# Shaping a nanobody against an Aha1-like domain

How do you grip a surface whose chemistry changes every few residues? The site on this target, an Activator of Hsp90 ATPase homologue 1/2-like C-terminal domain-containing protein from Actinomycetes, sets a glycine-rich helical stretch beside loops of aromatic and charged residues. A binder must cover greasy patches without stranding polar groups away from water.

Target sequence: MTAEQNRNRHLSAVPRDESESNPLDDAVMAEVTVRCPAPETFALFLDALADWWPLKDYSMAPGEVVDVEVDRRPGGAITEIRRDGSRARWGTLLTWEPPHRFAMDWHVTPGLEQTVITVTFKAVSPQVTKVSLVHSGWQGIDPARLGMQLGYTQGWTAILRCFTRSLESED

Starting nanobody: QVQLQESGGGLVQAGGSLRLSCAASGSTLSFDYYTWYRQAPGKQREWVATMTSDGTTRYASSVEGRFTLSRDNAKNTVYLQMNSLKPEDTAVYYCNLGAFMTEYWGQGTQVTVSS

Numbering is sequential along each chain, with no antibody scheme, and all mutations are in the binder. Every structure and binding outcome here is computed, not measured.

At the start, the binder's CDR1 and CDR2 loops lie along the target's helical stretch. In CDR3, F100 and M101 meet the target's aromatic residues, and E103 forms a salt bridge with target R145. Each mutant is built from the current lead, initially this design, and compared with it.

## 1. A99N

How does A99N affect the predicted thermodynamic favourability of binding? It goes up, and this mutant becomes the current lead.

Alanine at this CDR3 position has no steady contact. Asparagine hydrogen-bonds to the backbone of target D57 and rests against target Y58. The pose also shifts, adding hydrogen bonds from binder F100 and T102, so the gain may extend beyond the new amide.

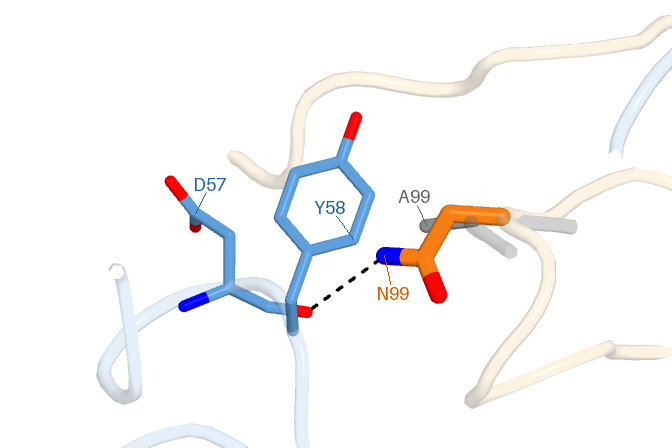
A99N, with the old binder laid onto the new pose, shows the old side chain in gray, the new in orange and target D57 and Y58 in blue. The close-ups each come from a single predicted structure, whose polar contacts are dashed; the description keeps to bonds found in a majority of the models.

## 2. T50F

Does T50F undermine what the current lead does well? Yes, it weakens predicted binding.

In CDR2, phenylalanine touches target G147 and L150, just as threonine does. The pose moves and binder T52 loses target L150, suggesting that in this setting the ring displaces a neighbour without reaching anything new.

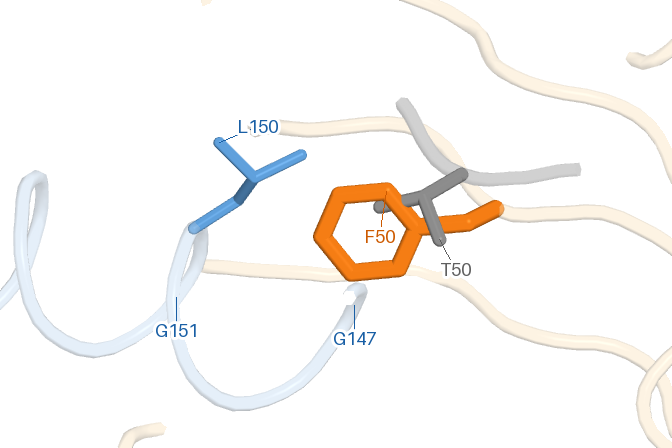
T50F is shown beside target G147, L150 and G151.

## 3. R58F

What happens to predicted affinity with R58F? It holds steady, and the lead stays.

Both side chains lie against target L150 from CDR2. Arginine's positive charge therefore seems dispensable, with a flat ring serving about as well.

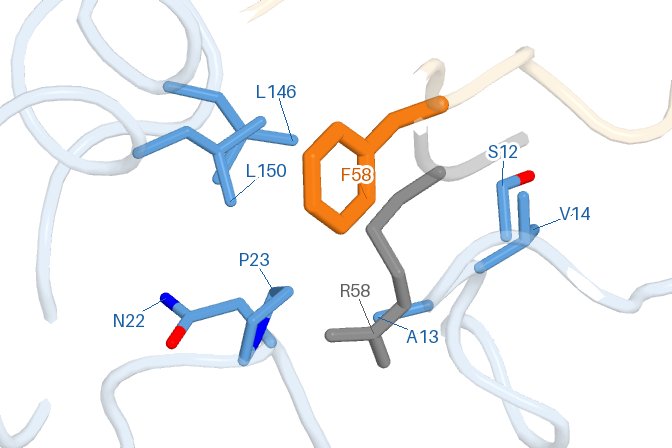
R58F appears with target P23, L146 and L150.

## 4. Y33Q, T50L and Y59H

How would you rate Y33Q, T50L and Y59H for predicted binding? Harmful, most likely.

In CDR1, Y33 rests on target G151, while glutamine only grazes the helix. L50 keeps threonine's partners, and binder position 59 has no steady contact either way. Glycine leaves room for a broad ring, so losing tyrosine is a plausible cause, though not an isolated one.

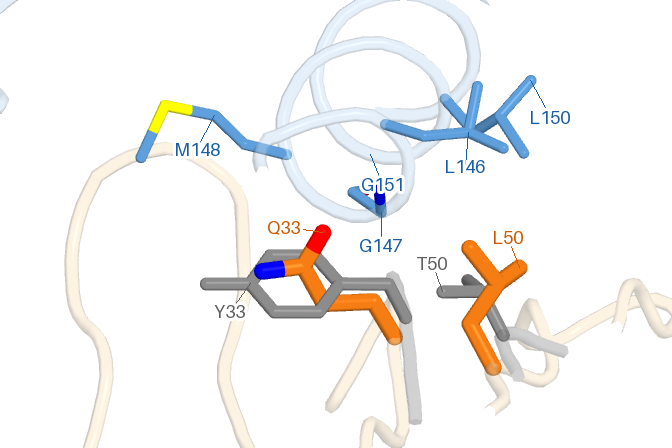
T50L and Y33Q are drawn with target G147, M148, L150 and G151.

## 5. N99D

Does N99D send predicted binding up, down or leave it flat? Flat, so N99 stays.

Aspartate gives up asparagine's contacts with target D57 and Y58, while binder Y33 and T35 settle onto the helix. Those gains may compensate. The hydrogen bond to the target D57 backbone does not appear essential.

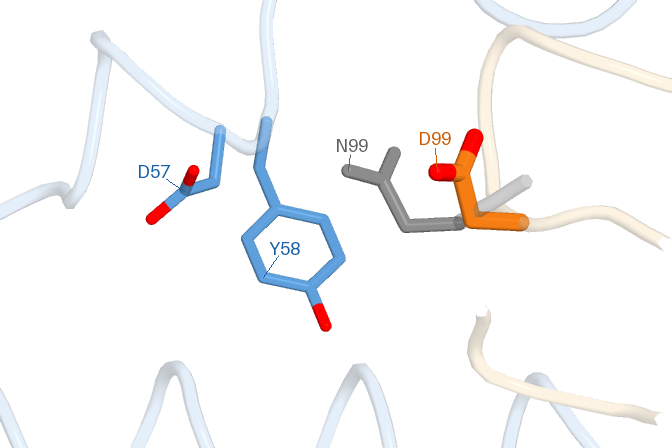
N99D is shown near target D57 and Y58.

## 6. D54L

How does the computed favourability of binding respond to D54L? It is essentially unaffected, and the mutation is dropped.

In CDR2, aspartate hydrogen-bonds to target Q154, whereas leucine can only lean against it. Binder T52 picks up a hydrogen bond to that glutamine, which may cover the loss.

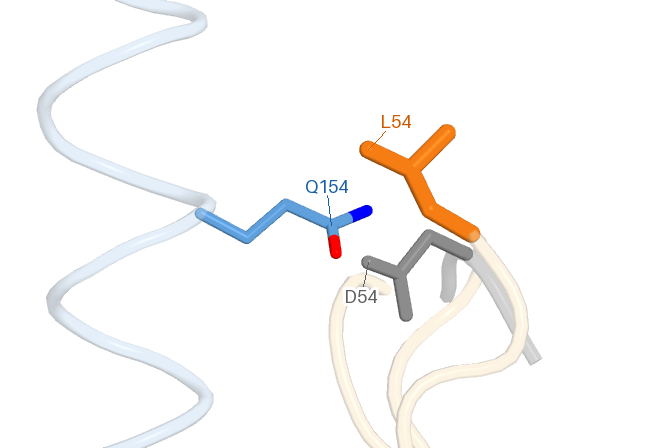
D54L appears beside target Q154.

## 7. R58K

Does R58K undercut the current lead? No, it keeps pace in the predictions, without replacing it.

Lysine preserves both the charge and the contact with target L150. Either side chain offers a hydrocarbon stem that can lie along a leucine.

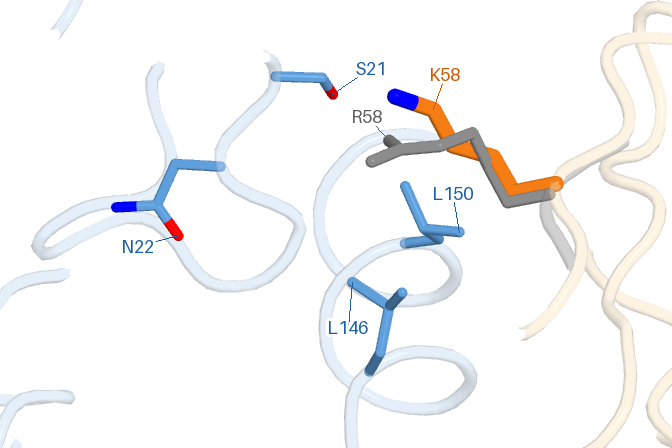
R58K is drawn with target N22, L146 and L150.

## 8. Y59R

How does predicted affinity change with Y59R? It holds steady, so tyrosine remains.

Neither residue at this CDR2 position touches the target steadily, which probably explains why a new charge matters so little.

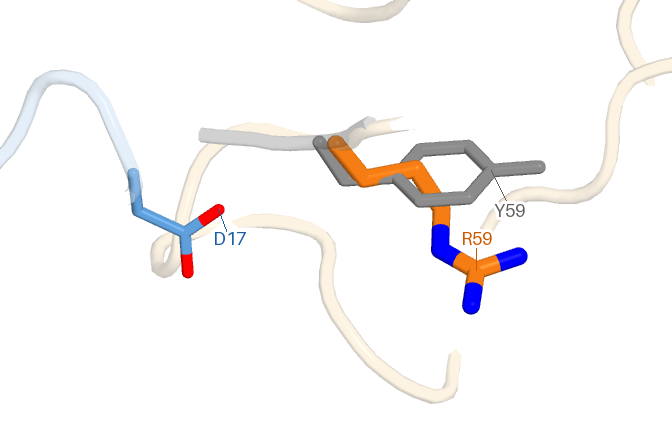
Y59R is shown with target D17.

## 9. R58H, Y59F and Y104R

What rating do R58H, Y59F and Y104R earn for modelled binding? Neutral, most likely, and none is kept.

H58 maintains the contact with target L150. F59 merely brushes target E20, and R104 in CDR3 loses tyrosine's faint touch on target P62. These positions appear peripheral.

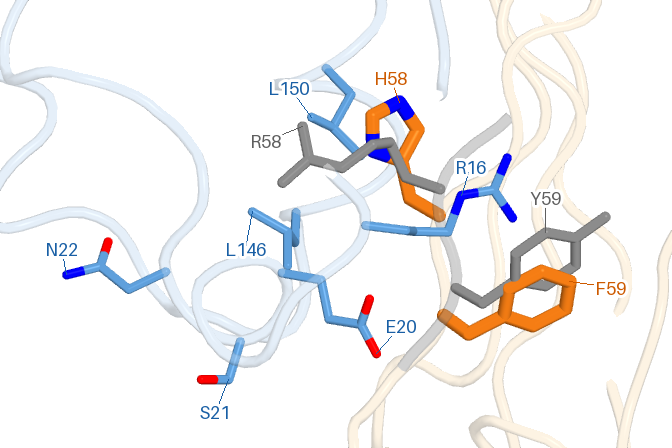
R58H and Y59F appear with target E20, L146 and L150.

## 10. D32N, T50Y and T52H

Up, down or flat: where do D32N, T50Y and T52H take predicted binding? Down, by a long way.

In CDR1, D32 hydrogen-bonds to target Y58 and touches target Q154, but asparagine hardly reaches Y58. Y50 keeps threonine's partners. H52 gains a hydrogen bond to target Q154 while leaving target L150, and binder S53 and D54 lose their bonds to Q154. A disrupted polar network is a reasonable reading, though no single mutation can be blamed.

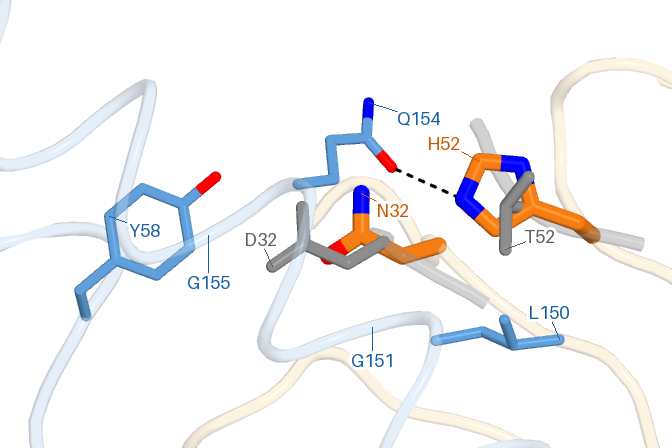
D32N and T52H are drawn with target Y58, L150 and Q154.

## 11. N99Y

What does N99Y do to the predicted favourability of binding? It goes up, making this mutant the current lead.

Tyrosine trades asparagine's backbone hydrogen bond for packing against target D57, and still touches target Y58. Binder Y33 and T35 also gain helix contacts. Since those appear with N99D too, the ring's own broad surface may supply the advantage.

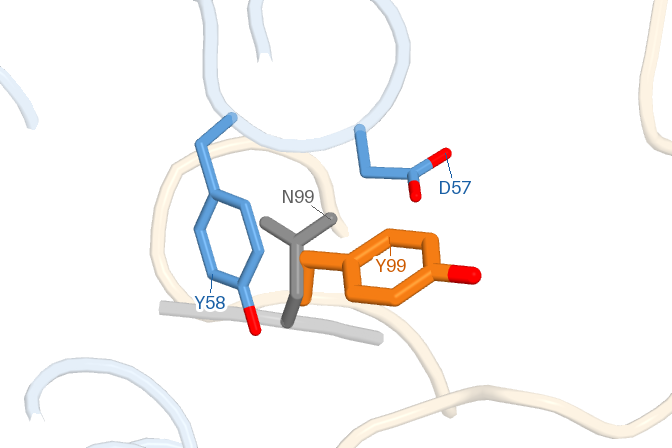
N99Y is shown against target D57 and Y58.

## 12. Y99F, F100Q and Y104F

Do Y99F, F100Q and Y104F undermine the lead's strengths? Yes, predicted binding suffers badly.

F99 keeps tyrosine's partners, and position 104 stays out of steady contact. Q100 remains among target Y58, Y152, G155 and W156 and gains hydrogen bonds there, but loses target I159 and a backbone bond to target T109. Binder D32, T35 and D54 lose helix contacts too. New hydrogen bonds do not guarantee a better fit overall.

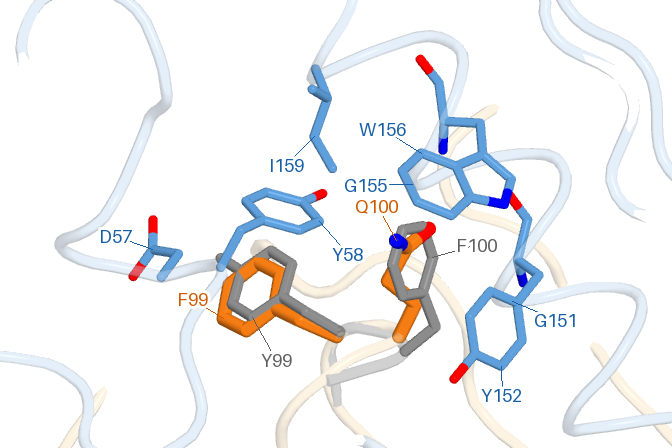
F100Q and Y99F appear with target Y58, Y152, W156 and I159.

## 13. T50F, F100N and M101L

How does predicted affinity move with T50F, F100N and M101L? It falls.

M101 reaches target W90, W106 and V108. Leucine instead sits by target M148, G151 and Y152, near where F100 was, while N100 moves out to hydrogen-bond with target D57 and Y58. F50 leaves target G147 and picks up L24 and L146. CDR3 seems to have slipped from its seat, perhaps because branched leucine cannot follow methionine's flexible path.

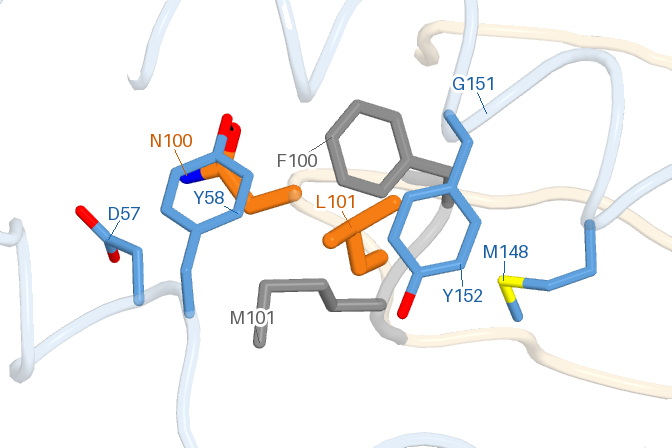
F100N and M101L are shown with target D57, Y58, M148 and Y152, the old binder laid onto the new pose.

## 14. R58L

How does R58L rate for predicted binding? Very harmful, most likely.

Leucine keeps target L150 and adds target A13, yet the pose shifts and binder Y33, T35 and Y37 all lose target G147. The local contacts do not explain why leucine fails where phenylalanine and lysine were tolerated, although the lead has changed since then.

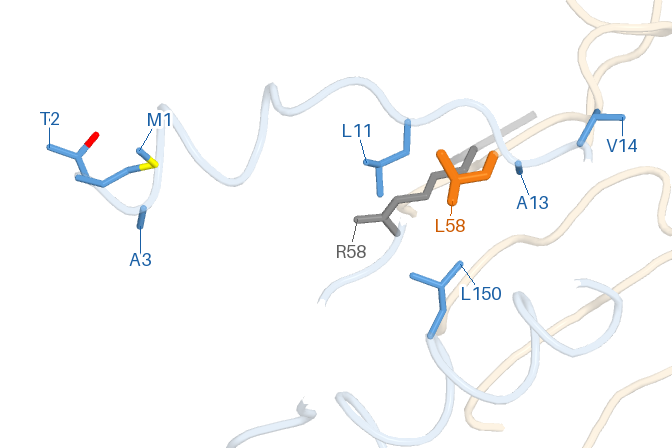
R58L is drawn with target A13, V14 and L150.

## 15. T50F, Y99N and F100N

Is predicted binding up, down or flat with T50F, Y99N and F100N? Up, and all three pass into the current lead.

F50 adds target L146 to G147 and L150. N99 recovers its bond to the target D57 backbone. N100 gives up target I159 and T109 but stays among Y58, Y152, G155 and W156, hydrogen-bonding with Y152, including its backbone.

This sequence differs from the unsuccessful second mutant only by F100N, so that mutation helps when F50 and N99 are present. A compact amide may satisfy the helix backbone while letting the binder settle around F50.

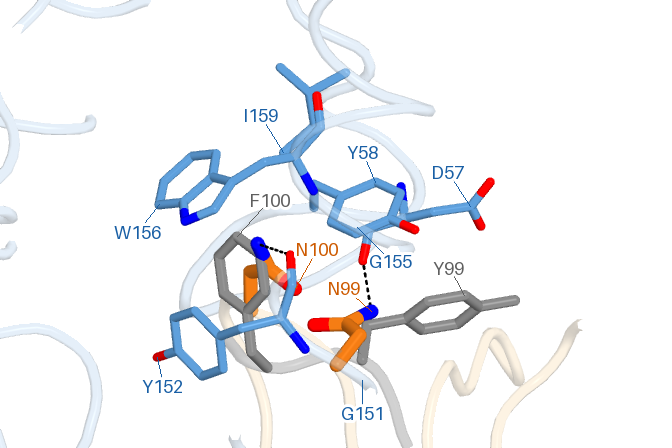
F100N and Y99N appear with target D57, Y58, Y152 and W156.

## 16. F50N

How is the modelled favourability of binding affected by F50N? It goes down.

Asparagine retains target G147 but loses target L146 and L150. With the pose essentially unchanged, the likely cost is a small polar group replacing a ring that covered those leucines.

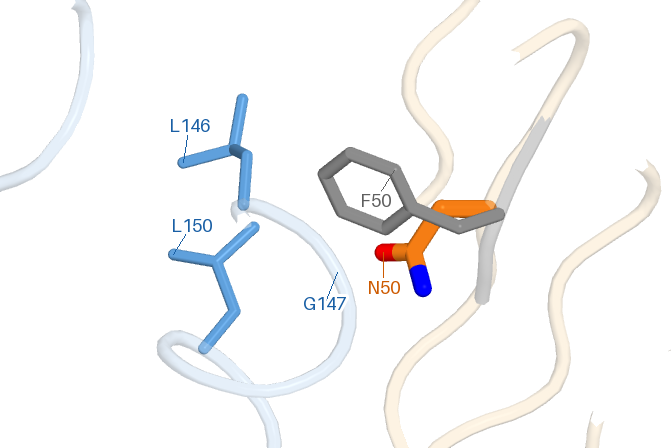
F50N is shown beside target L146, G147 and L150.

## 17. S30K, R58I and N99I

Do S30K, R58I and N99I erode what the lead achieves? Yes, the predicted loss is large.

In CDR1, S30 touches target D57, as does N99, while R58 skims target L146 and L150. None of the replacements holds a steady contact, and binder D32 loses its bond to target Y58. Lysine might be expected to pair with target D57, but does not in this shifted pose. The blame cannot be apportioned.

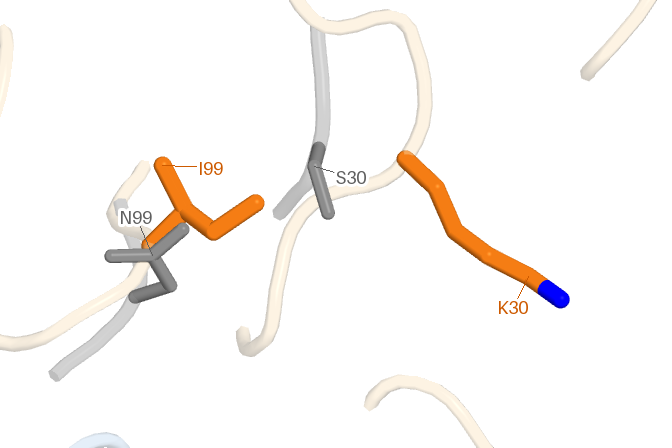
N99I and S30K are shown with the old binder laid onto the new pose and no target residue close enough to draw.

## 18. Y33L, D54T and N100V

What becomes of predicted affinity with Y33L, D54T and N100V? It falls, and the lead stays.

L33 keeps tyrosine's helix partners, and T54 still hydrogen-bonds to target Q154. V100 occupies asparagine's place but loses the hydrogen bonds with target Y152. That is the most visible loss, though the smaller side chain at 33 could contribute.

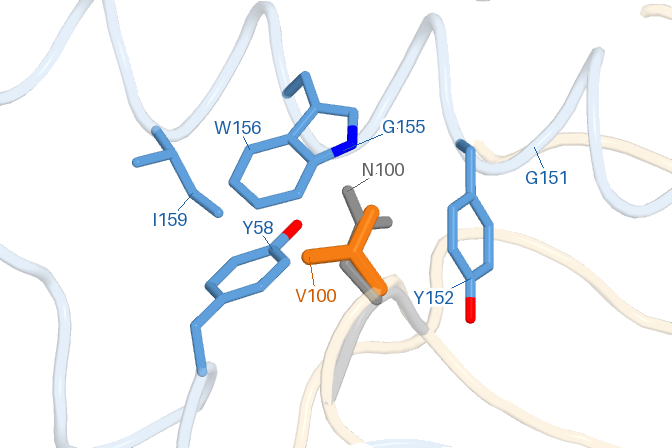
N100V appears with target Y58, Y152, G155 and W156.

## What does this target want?

The best design overall is mutant 15, carrying T50F, A99N and F100N relative to the start. Its predicted binding is far better than the starting design's, and its interface is modelled with confidence.

Final nanobody: QVQLQESGGGLVQAGGSLRLSCAASGSTLSFDYYTWYRQAPGKQREWVAFMTSDGTTRYASSVEGRFTLSRDNAKNTVYLQMNSLKPEDTAVYYCNLGNNMTEYWGQGTQVTVSS

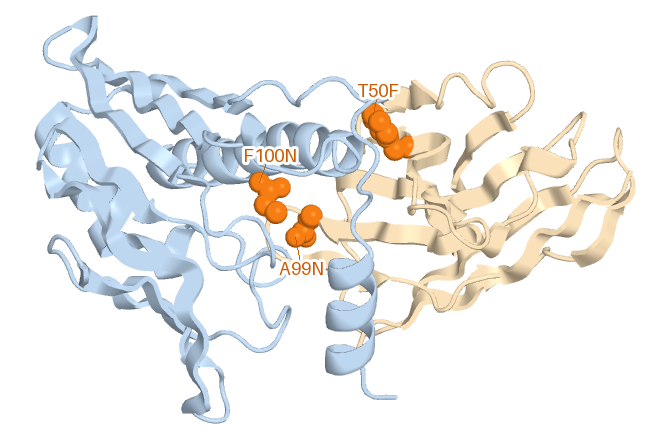
The whole final complex shows the target in pale blue, the binder in pale orange and side chains that differ from the start as orange spheres.

In CDR3, the predictions favor asparagine at 100, bonding to the target Y152 backbone, together with phenylalanine at 50 in CDR2, covering target L146 and L150. That ring does not help when introduced alone beside F100. At 99, asparagine or tyrosine can engage target D57 and Y58, with tyrosine ahead in the T50 and F100 setting.

The favored designs also keep flexible M101 against target W90, W106 and V108, aromatic Y33 over the helix glycines, acidic D32 bonded to target Y58, and E103 paired with target R145. These look worth preserving, although none is tested alone. Binder positions 54 and 59 are more forgiving.

The predictions argue against leucine at 58, asparagine in place of F50, and combinations that unseat CDR3 or break up the bonds around target Y58 and Q154. They favor side chains that work together in one pose over simply adding grease or hydrogen bonds.